Biochemist: The target is the TY-Chap central domain-containing protein from Fimbriimonas ginsengisoli.

Target sequence: MMTKGEIYTTYLLDEGYRPKTDEDGDIVFKYEGMTYILFVAEKDPEYFRLAKFLDAEGCDQTAAMVTCNDVNRQYKAAKATWKNDTIVVSVELFFGEISQFIPVFPRLLDIVDQVSREISDKLGN

Starting antibody Fv, numbered sequentially along each chain: VH: QVQLVQSGAEVRKPGASVKVSCKASGDDFSKSYISWVRQAPGQGLEWMGSIFQGRRDLAYAQKFQGRVTITADESTSTAYMELSSLRSEDTAIYYCARSEYKKFGYDSWGKGTLVTVSS VL: DIQMTQSPSTLSASIGDRVTITCRASEGIFIILAWYQQKPGKAPKLLIYKASTLQSGAPSRFSGSGSGTDFTLTISSLQPDDFATYYCQQDTPWSVTFGGGTKLEIK

Here is the predicted structure of the unmutated complex.
């Protein structure tokens, strides 16, 4: 029986990503030169979370929160939140069986990438 | 099947730089990781870095960070590795190696480029 | 960086022997491991990838096993052409590490 982390790692490897499990048991990989985290959460078998962390140091808090709200209104499945000079862009979904992420993963990754780029453009970096 | 043709042997003095080329033929360069692996006389294999332009992936071994530059020219299907601030310890055979991006193993290797660093 | 510890460093064996070479990763790498053969004066040659998948053109007497941290390369019946140095390799988005090598010599 494959664990949730093994399912993710096998998929990413088969699709030509170079995944690595970090010290927390989550999976990191690169896409378009940027680092993404696929959170494993083995004890929550239906939960899927893919995220990218943006450095917002030096950004005005009000501007960052407004920008996050704007993208949250515009994109399906995406969530952008500001915390402690960091903006986290994620897609967070539940699947009846975790392997059901596979047919939609390219779209989810593209959504995180697009939202991240829009936030960076709006905040000047 | 990919064939990798490397540039010829180089002799350099300490402090200089060297640039080695690796031309891929017979395959889709845009679907390949091109990696640089060196081997000093009597020693094992040491990865230096990899490039895959199809996904804008570039990585360098920490030991060589700041001294190595890896680039690629897709129009000529050629990857380059430049090593600066050369030392005698950099005397080695420098291989380029290819992995199809969904496979990760290096299934094609160049014949190697001997770089000799001596005073 | 993930350290790859290969053992033994040198192995003497006779033609026909079953040979086992091991590789241990300092942290879990799932099945993201390859094995290479290298003869003097030549580039390495891929034998096994994804821990157990035989590369096209590699002799069927070579097999790989393992997952996580402990991996094994086995030669079921040693042939004269198998006297060489063998390397294991792991791959991550940030670094690639080879084992120190196992030199397989004729007894």
């Amino acid at each position: 029986m494959m664990t949730k982390g093994e399912i993710y790692t096998t998929y990413l490897l088969d699709e030509g990503y170079r995944p690595k499990t970090d010290e927390d048991g989550d999976i990191v990989f690169k896409y378009e030169g940027m680092t993404y985290i696929l959170f494993v959460a083995e004890k929550d078998p239906e939960y899927f979370r893919l995220a990218k962390f943006l450095d917002a140091e030096g950004c005005d808090q009000t501007a960052a929160m407004v920008t996050c709200n704007d993208v949250n209104r515009q994109y399906k499945a995406a969530k952008a939140t500001w915390k402690n000079d960091t903006i986290v862009v994620s897609v967070e979904l539940f699947f009846g069986e975790i392997s059901q992420f596979i047919p939609v993963f390219p779209r989810l990754l593209d959504i995180v990438d697009q939202v991240s780029r829009e936030i960076s453009d709006k905040l000047g970096n | 099947q990919v064939q990798l043709v490397q540039s010829g042997a180089e002799v350099r003095k300490p402090g200089a730089s060297v640039k080695v080329s690796c031309k891929a033929s017979g395959d889709d360069f845009s679907k390949s990781y091109i990696s640089w692996v060196r081997q000093a006389p009597g020693q094992g294999l040491e990865w230096m870095g990899s490039i895959f332009q199809g996904r804008r992936d570039l990585a360098y071994a920490q030991k060589f960070q700041g001294r190595v530059t890896i680039t690629a020219d897709e129009s000529t299907s050629t990857a380059y590795m430049e090593l600066s601030s050369l030392r005698s310890e950099d005397t080695a055979i420098y291989y380029c190696a290819r992995s199809e991006y969904k496979k990760f193993g290096y299934d094609s290797w160049g014949k190697g480029t001997l770089v000799t660093v001596s005073s | 960086d993930i350290q790859m510890t290969q053992s033994p460093s040198t192995l003497s064996a006779s033609i026909g022997d079953r040979v086992t070479i091991t590789c241990r990763a300092s942290e879990g790498i799932f099945i993201i491991l390859a094995w290479y053969q290298q003869k003097p004066g030549k580039a390495p040659k891929l034998l096994i990838y994804k821990a157990s998948t035989l590369q096209s053109g590699a002799p069927s007497r070579f097999s790989g096993s393992g997952s996580g941290t402990d991996f094994t390369l086995t030669i079921s019946s040693l042939q004269p052409d198998d006297f060489a140095t063998y390397y294991c390799q792991q791959d991550t988005p940030w670094s690639v590490t080879f084992g120190g090598g196992t030199k397989l010599e004729i007894k």

Structural biologist: All structures and binding effects here are computed predictions, not measurements.

Biochemist: The first step is H:R55I, in heavy-chain CDR2. What happens?

Structural biologist: Predicted binding is much weaker, so the parent sequence stays. H:R55 hydrogen-bonds to the backbone of target E15 and G16, lies against Y17 and makes a backbone-to-backbone hydrogen bond with E32. The variant cannot be placed reliably, perhaps because isoleucine's side chain donates no hydrogen bonds.

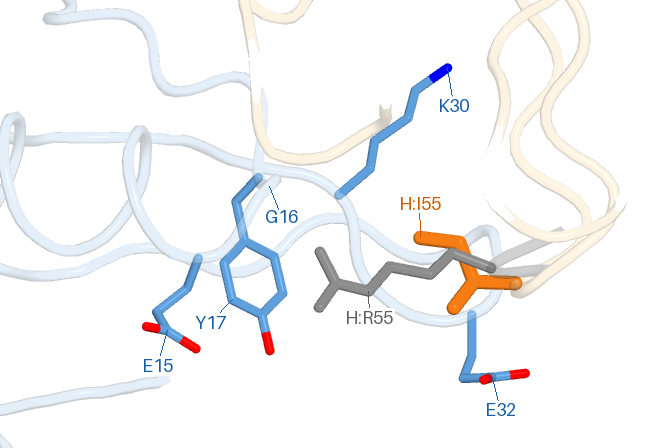
H:R55I overlaid on the parent pose near target E15, G16, Y17 and E32, with the old side chain gray, the new one orange and target residues blue. Only one of the repeated predictions is pictured each time, with dashes for its possible hydrogen bonds; the text counts only contacts that most of the models share.

Biochemist: What about H:Y33A, in heavy CDR1?

Structural biologist: It is predicted to be very harmful and is dropped. The tyrosine rests against target R18, and with alanine no dependable binding arrangement emerges. A methyl group probably cannot replace the ring's broad surface.

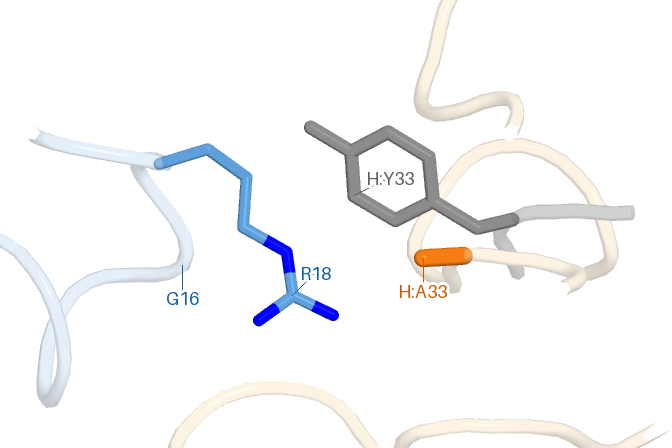
H:Y33A near target G16 and R18.

Biochemist: And H:Y101F/L:P93K, one in each CDR3?

Structural biologist: The calculation strongly disfavors the pair, and neither is kept. In the parent sequence, H:Y101 touches target G16, while L:P93 meets R18 and K30. A lysine might be repelled by those basic residues, but the variant's pose is too uncertain to tell, and either substitution could be responsible.

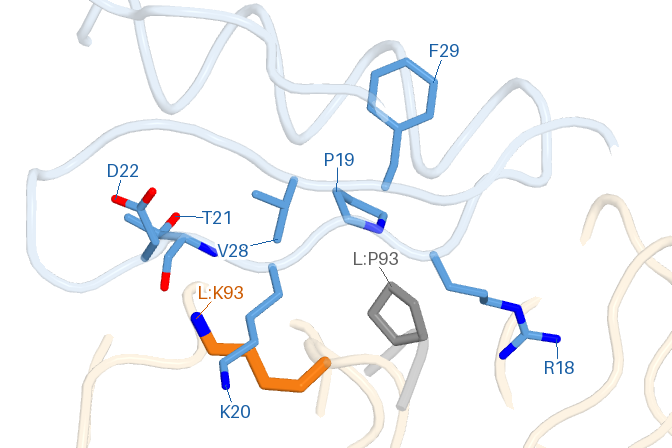
L:P93K overlaid on the parent pose near target R18, K20, V28 and F29.

Biochemist: How does L:W94F fare, in light CDR3?

Structural biologist: It is computed to be favorable and enters the parent sequence. Tryptophan spans target K20, V28, K30 and T35, whereas phenylalanine keeps only V28 and K30. Elsewhere, H:Y33 gains a hydrogen bond to the G16 backbone and H:K102 reaches D14. The smaller ring may let neighboring loops settle better.

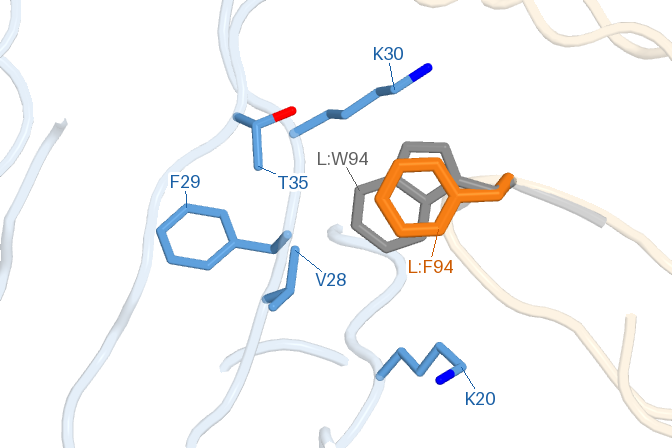
L:W94F among target K20, V28, K30 and T35.

Biochemist: What does H:Y101D do in heavy CDR3?

Structural biologist: Predicted binding is stronger, and the aspartate is carried forward. The tyrosine lies against target E15 and G16, with a backbone hydrogen bond to R18. With aspartate the pose shifts, and the residue meets Y31 and E32, hydrogen-bonding to the E32 backbone. H:K31 gains a salt bridge to E32, H:F52 also contacts E32, and H:Y33 hydrogen-bonds to R18 instead of G16. H:R55 loses its bond to E15. The benefit may come from this whole rearrangement.

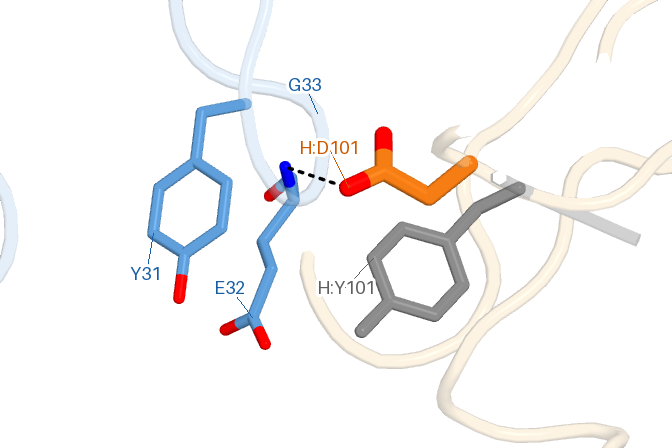
H:Y101D near target Y31, E32 and G33, with the old binder overlaid on the new pose.

Biochemist: In the same loop, what of H:K102R/H:F104P?

Structural biologist: The pair is predicted to be helpful, and both stay. Like the lysine, H:R102 touches target G16 and Y17, but it adds a salt bridge to E15 and a hydrogen bond to that residue's backbone. Proline keeps the phenylalanine's contact with R18, while the H:K31 salt bridge disappears. Arginine's multiple donors plausibly suit the end of this acidic stretch, though proline could also contribute by stiffening the loop.

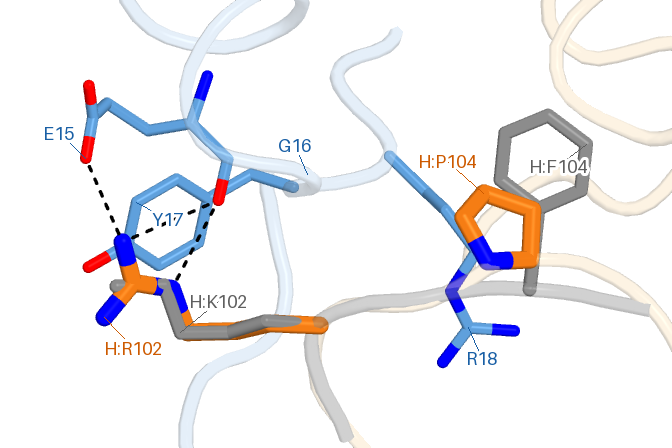
H:K102R/H:F104P beside target E15, G16, Y17 and R18.

Biochemist: Take L:I32Q/L:T92E, in light CDR1 and CDR3.

Structural biologist: Together they are computed to be highly unfavorable, so the parent sequence is unchanged. L:I32 sits against target L13, R18 and P19; glutamine loses R18 but hydrogen-bonds to the P19 backbone. L:T92 only grazes R18, whereas glutamate forms a salt bridge with K20. Other polar contacts appear too, but H:P104 leaves R18, H:D101 leaves Y31 and L:K50 loses its bond to the L13 backbone. The new bonds may not repay the disturbed packing, although the blame cannot be divided.

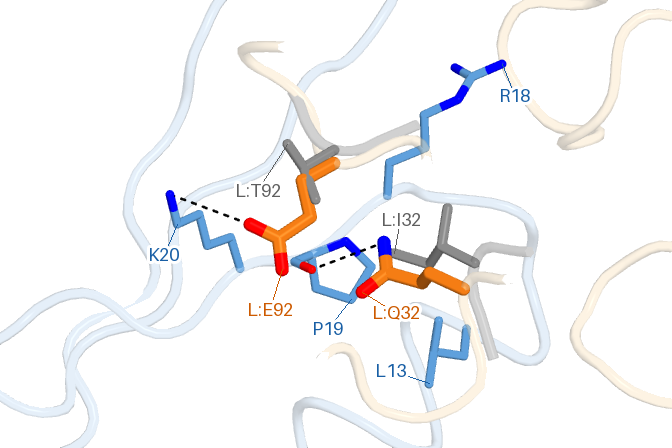
L:I32Q/L:T92E near target L13, R18, P19 and K20.

Biochemist: What comes of L:D91E/L:T92V, both in light CDR3?

Structural biologist: The calculation favors them, and they join the parent sequence. The longer acid preserves the salt bridge with target R18. Valine exchanges threonine's glancing contact with R18 for one with K20, whose long hydrocarbon stem could suit it. H:Y33 gains contact and a backbone-directed hydrogen bond at G33, and H:E100 makes a backbone hydrogen bond to R18. L:P93 loses K30 and L:F94 loses K20. Neither substitution can be credited alone.

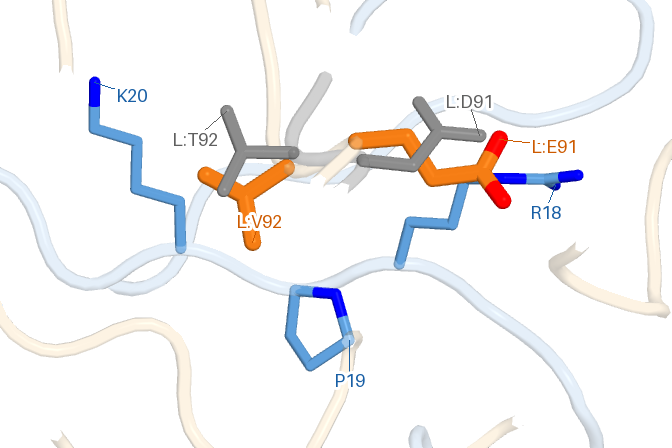
L:D91E/L:T92V beside target R18, P19 and K20.

Biochemist: And H:F52L, in heavy CDR2?

Structural biologist: Predicted binding is weaker, so phenylalanine remains. Its ring covers target E32 and G33, while leucine reaches only E32. H:Y33 also loses its hold on G33, and H:D101 its packing against E32. A flat ring probably fits better over the backbone that glycine leaves exposed.

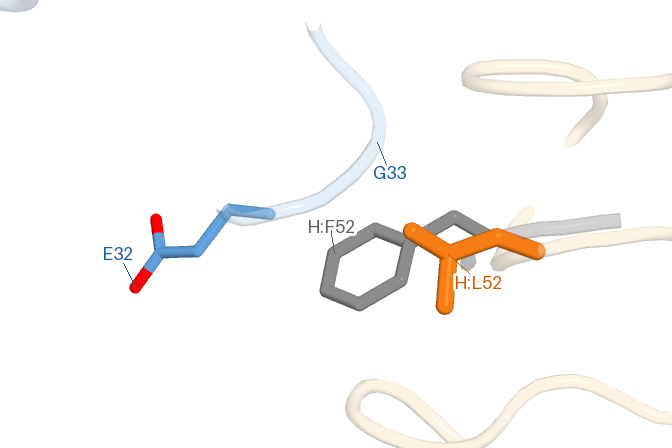
H:F52L against target E32 and G33.

Biochemist: How about L:P93L, in light CDR3?

Structural biologist: This substitution is predicted to be helpful and is adopted. Proline touches target R18 and makes a backbone hydrogen bond to K20. Leucine nestles against K20, V28 and F29 on the target's strands and forms a backbone-to-backbone hydrogen bond with R18. Nonpolar packing and the backbone NH that proline lacks may both matter. H:R56 also reaches G33 and L:K50 bonds to the D14 backbone, although H:Y33 loses G33 and H:D101 now has its charge close to that of E32.

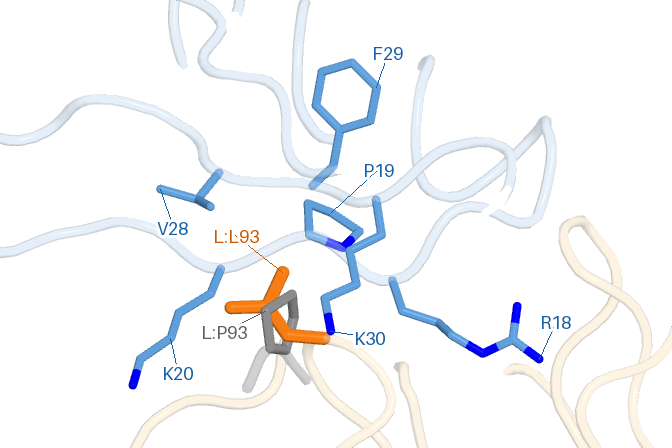
L:P93L near target R18, K20, V28 and F29.

Biochemist: What happens with H:E100R/H:D101K, reversing both charges in heavy CDR3?

Structural biologist: It is strongly disfavored by the calculation, and both acids stay. H:E100 has a backbone hydrogen bond to target R18, which arginine merely brushes. H:K101 retains its own backbone bond to R18 but leaves Y31 and E32 for G16. The pose shifts, and despite a new salt bridge from L:E27 to K20, H:F52 loses E32 and G33 and H:R56 loses its bond to E32. Added positive charge near R18 may outweigh any relief of repulsion with E32.

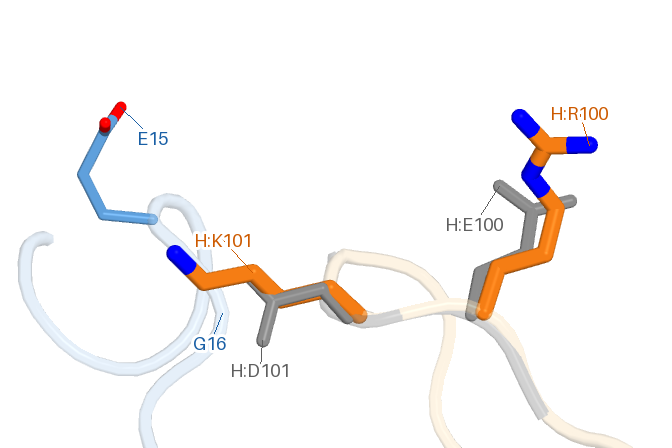
H:E100R/H:D101K near target E15 and G16, with the old binder overlaid on the new pose.

Biochemist: And H:D101T/L:F94P, across the two CDR3 loops?

Structural biologist: Predicted binding is far weaker, and the pair is discarded. H:D101 engages target R18, Y31 and the E32 backbone, and L:F94 lies against R18 and K30. The variant has no trustworthy pose. Losing the carboxylate, losing the ring or constraining the backbone with proline could each contribute.

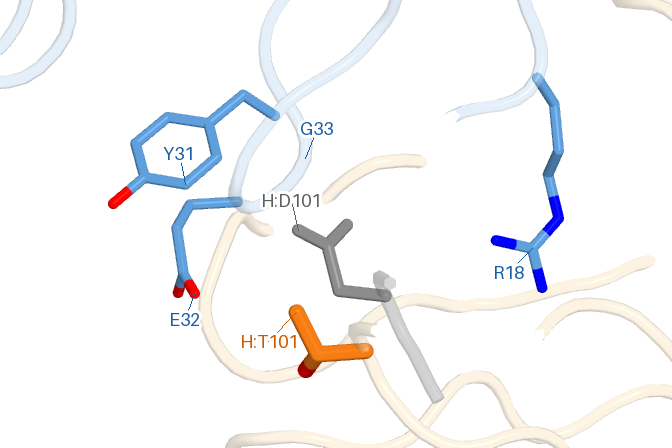
H:D101T overlaid on the parent pose near target R18, Y31, E32 and G33.

Biochemist: What about H:R56Q/L:L93W, in heavy CDR2 and light CDR3?

Structural biologist: That is predicted to be very harmful, and the parent sequence stands. H:R56 hydrogen-bonds to the target's E32 backbone, touches G33 and M34, and forms a salt bridge with D113, albeit near the like-charged R117. Glutamine holds no lasting contact. Tryptophan keeps leucine's contacts and adds K30 and T35, but L:I32 loses P19 and L:V92 loses K20. H:R55 moves onto G33 and M34, apparently without compensating. Either the missing arginine or crowding by tryptophan could explain the result.

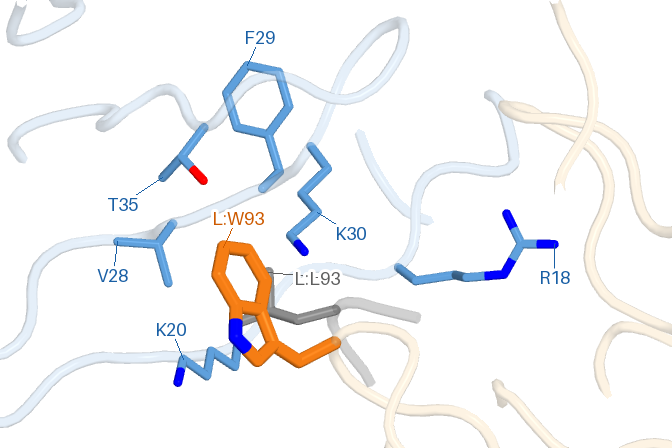
L:L93W among target R18, K20, V28, F29, K30 and T35.

Biochemist: How does H:E100D/H:G105Q fare, in heavy CDR3?

Structural biologist: It is computed to be highly unfavorable and is not retained. H:E100 bonds to target R18 through its backbone, H:G105 only skims R18, and the variant's placement is uncertain. These contacts do not explain the drop, though the loop's shape may depend on glutamate's length or glycine's flexibility.

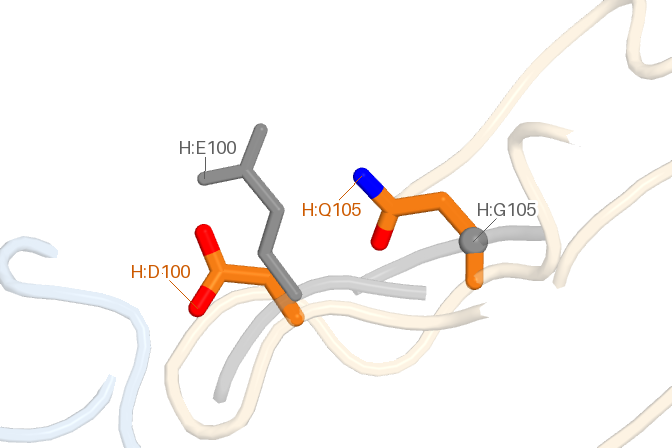
H:E100D/H:G105Q, with no target residue close enough to be drawn.

Biochemist: Which design comes out best overall?

Structural biologist: The one carrying H:Y101D/H:K102R/H:F104P and L:D91E/L:T92V/L:P93L/L:W94F. Its predicted binding is much stronger than the starting design's, and its interface is modelled with confidence.

Final sequence: VH: QVQLVQSGAEVRKPGASVKVSCKASGDDFSKSYISWVRQAPGQGLEWMGSIFQGRRDLAYAQKFQGRVTITADESTSTAYMELSSLRSEDTAIYYCARSEDRKPGYDSWGKGTLVTVSS VL: DIQMTQSPSTLSASIGDRVTITCRASEGIFIILAWYQQKPGKAPKLLIYKASTLQSGAPSRFSGSGSGTDFTLTISSLQPDDFATYYCQQEVLFSVTFGGGTKLEIK

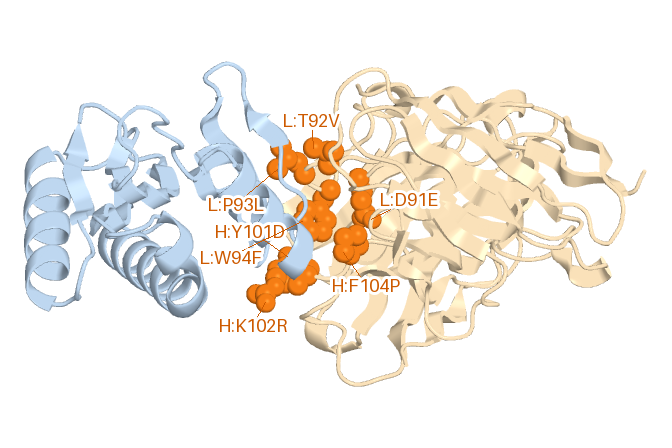
The whole final complex, with the target pale blue, the binder pale orange and side chains that differ from the start as orange spheres.

Biochemist: So what does this target want from a binder?

Structural biologist: The predictions favor surrounding target R18 with an acid at L:91, backbone hydrogen bonds from heavy CDR3 and L:L93, and packing from L:I32, L:F94 and H:P104. They favor moderately sized nonpolar residues at L:92 and L:93 against K20, V28 and F29, and a hydrophobic light CDR1 against L13.

At the target's E32–G33 loop, they prefer an aromatic ring at H:52 and aspartate at H:101. Around the edges, the best model pairs charges: H:R102 with E15, H:R56 with D113 and H:D57 with K30.

The calculations argue against H:R55I, H:Y33A and H:F52L, and against making both H:100 and H:101 basic. Polar replacements at L:32 and L:92, proline at L:94, tryptophan at L:93 and glutamine at H:105 also warrant caution, though each appears only in a disfavored pair. An extra contact is not enough by itself, and the predictions tend to favor those that leave the packing around R18 intact.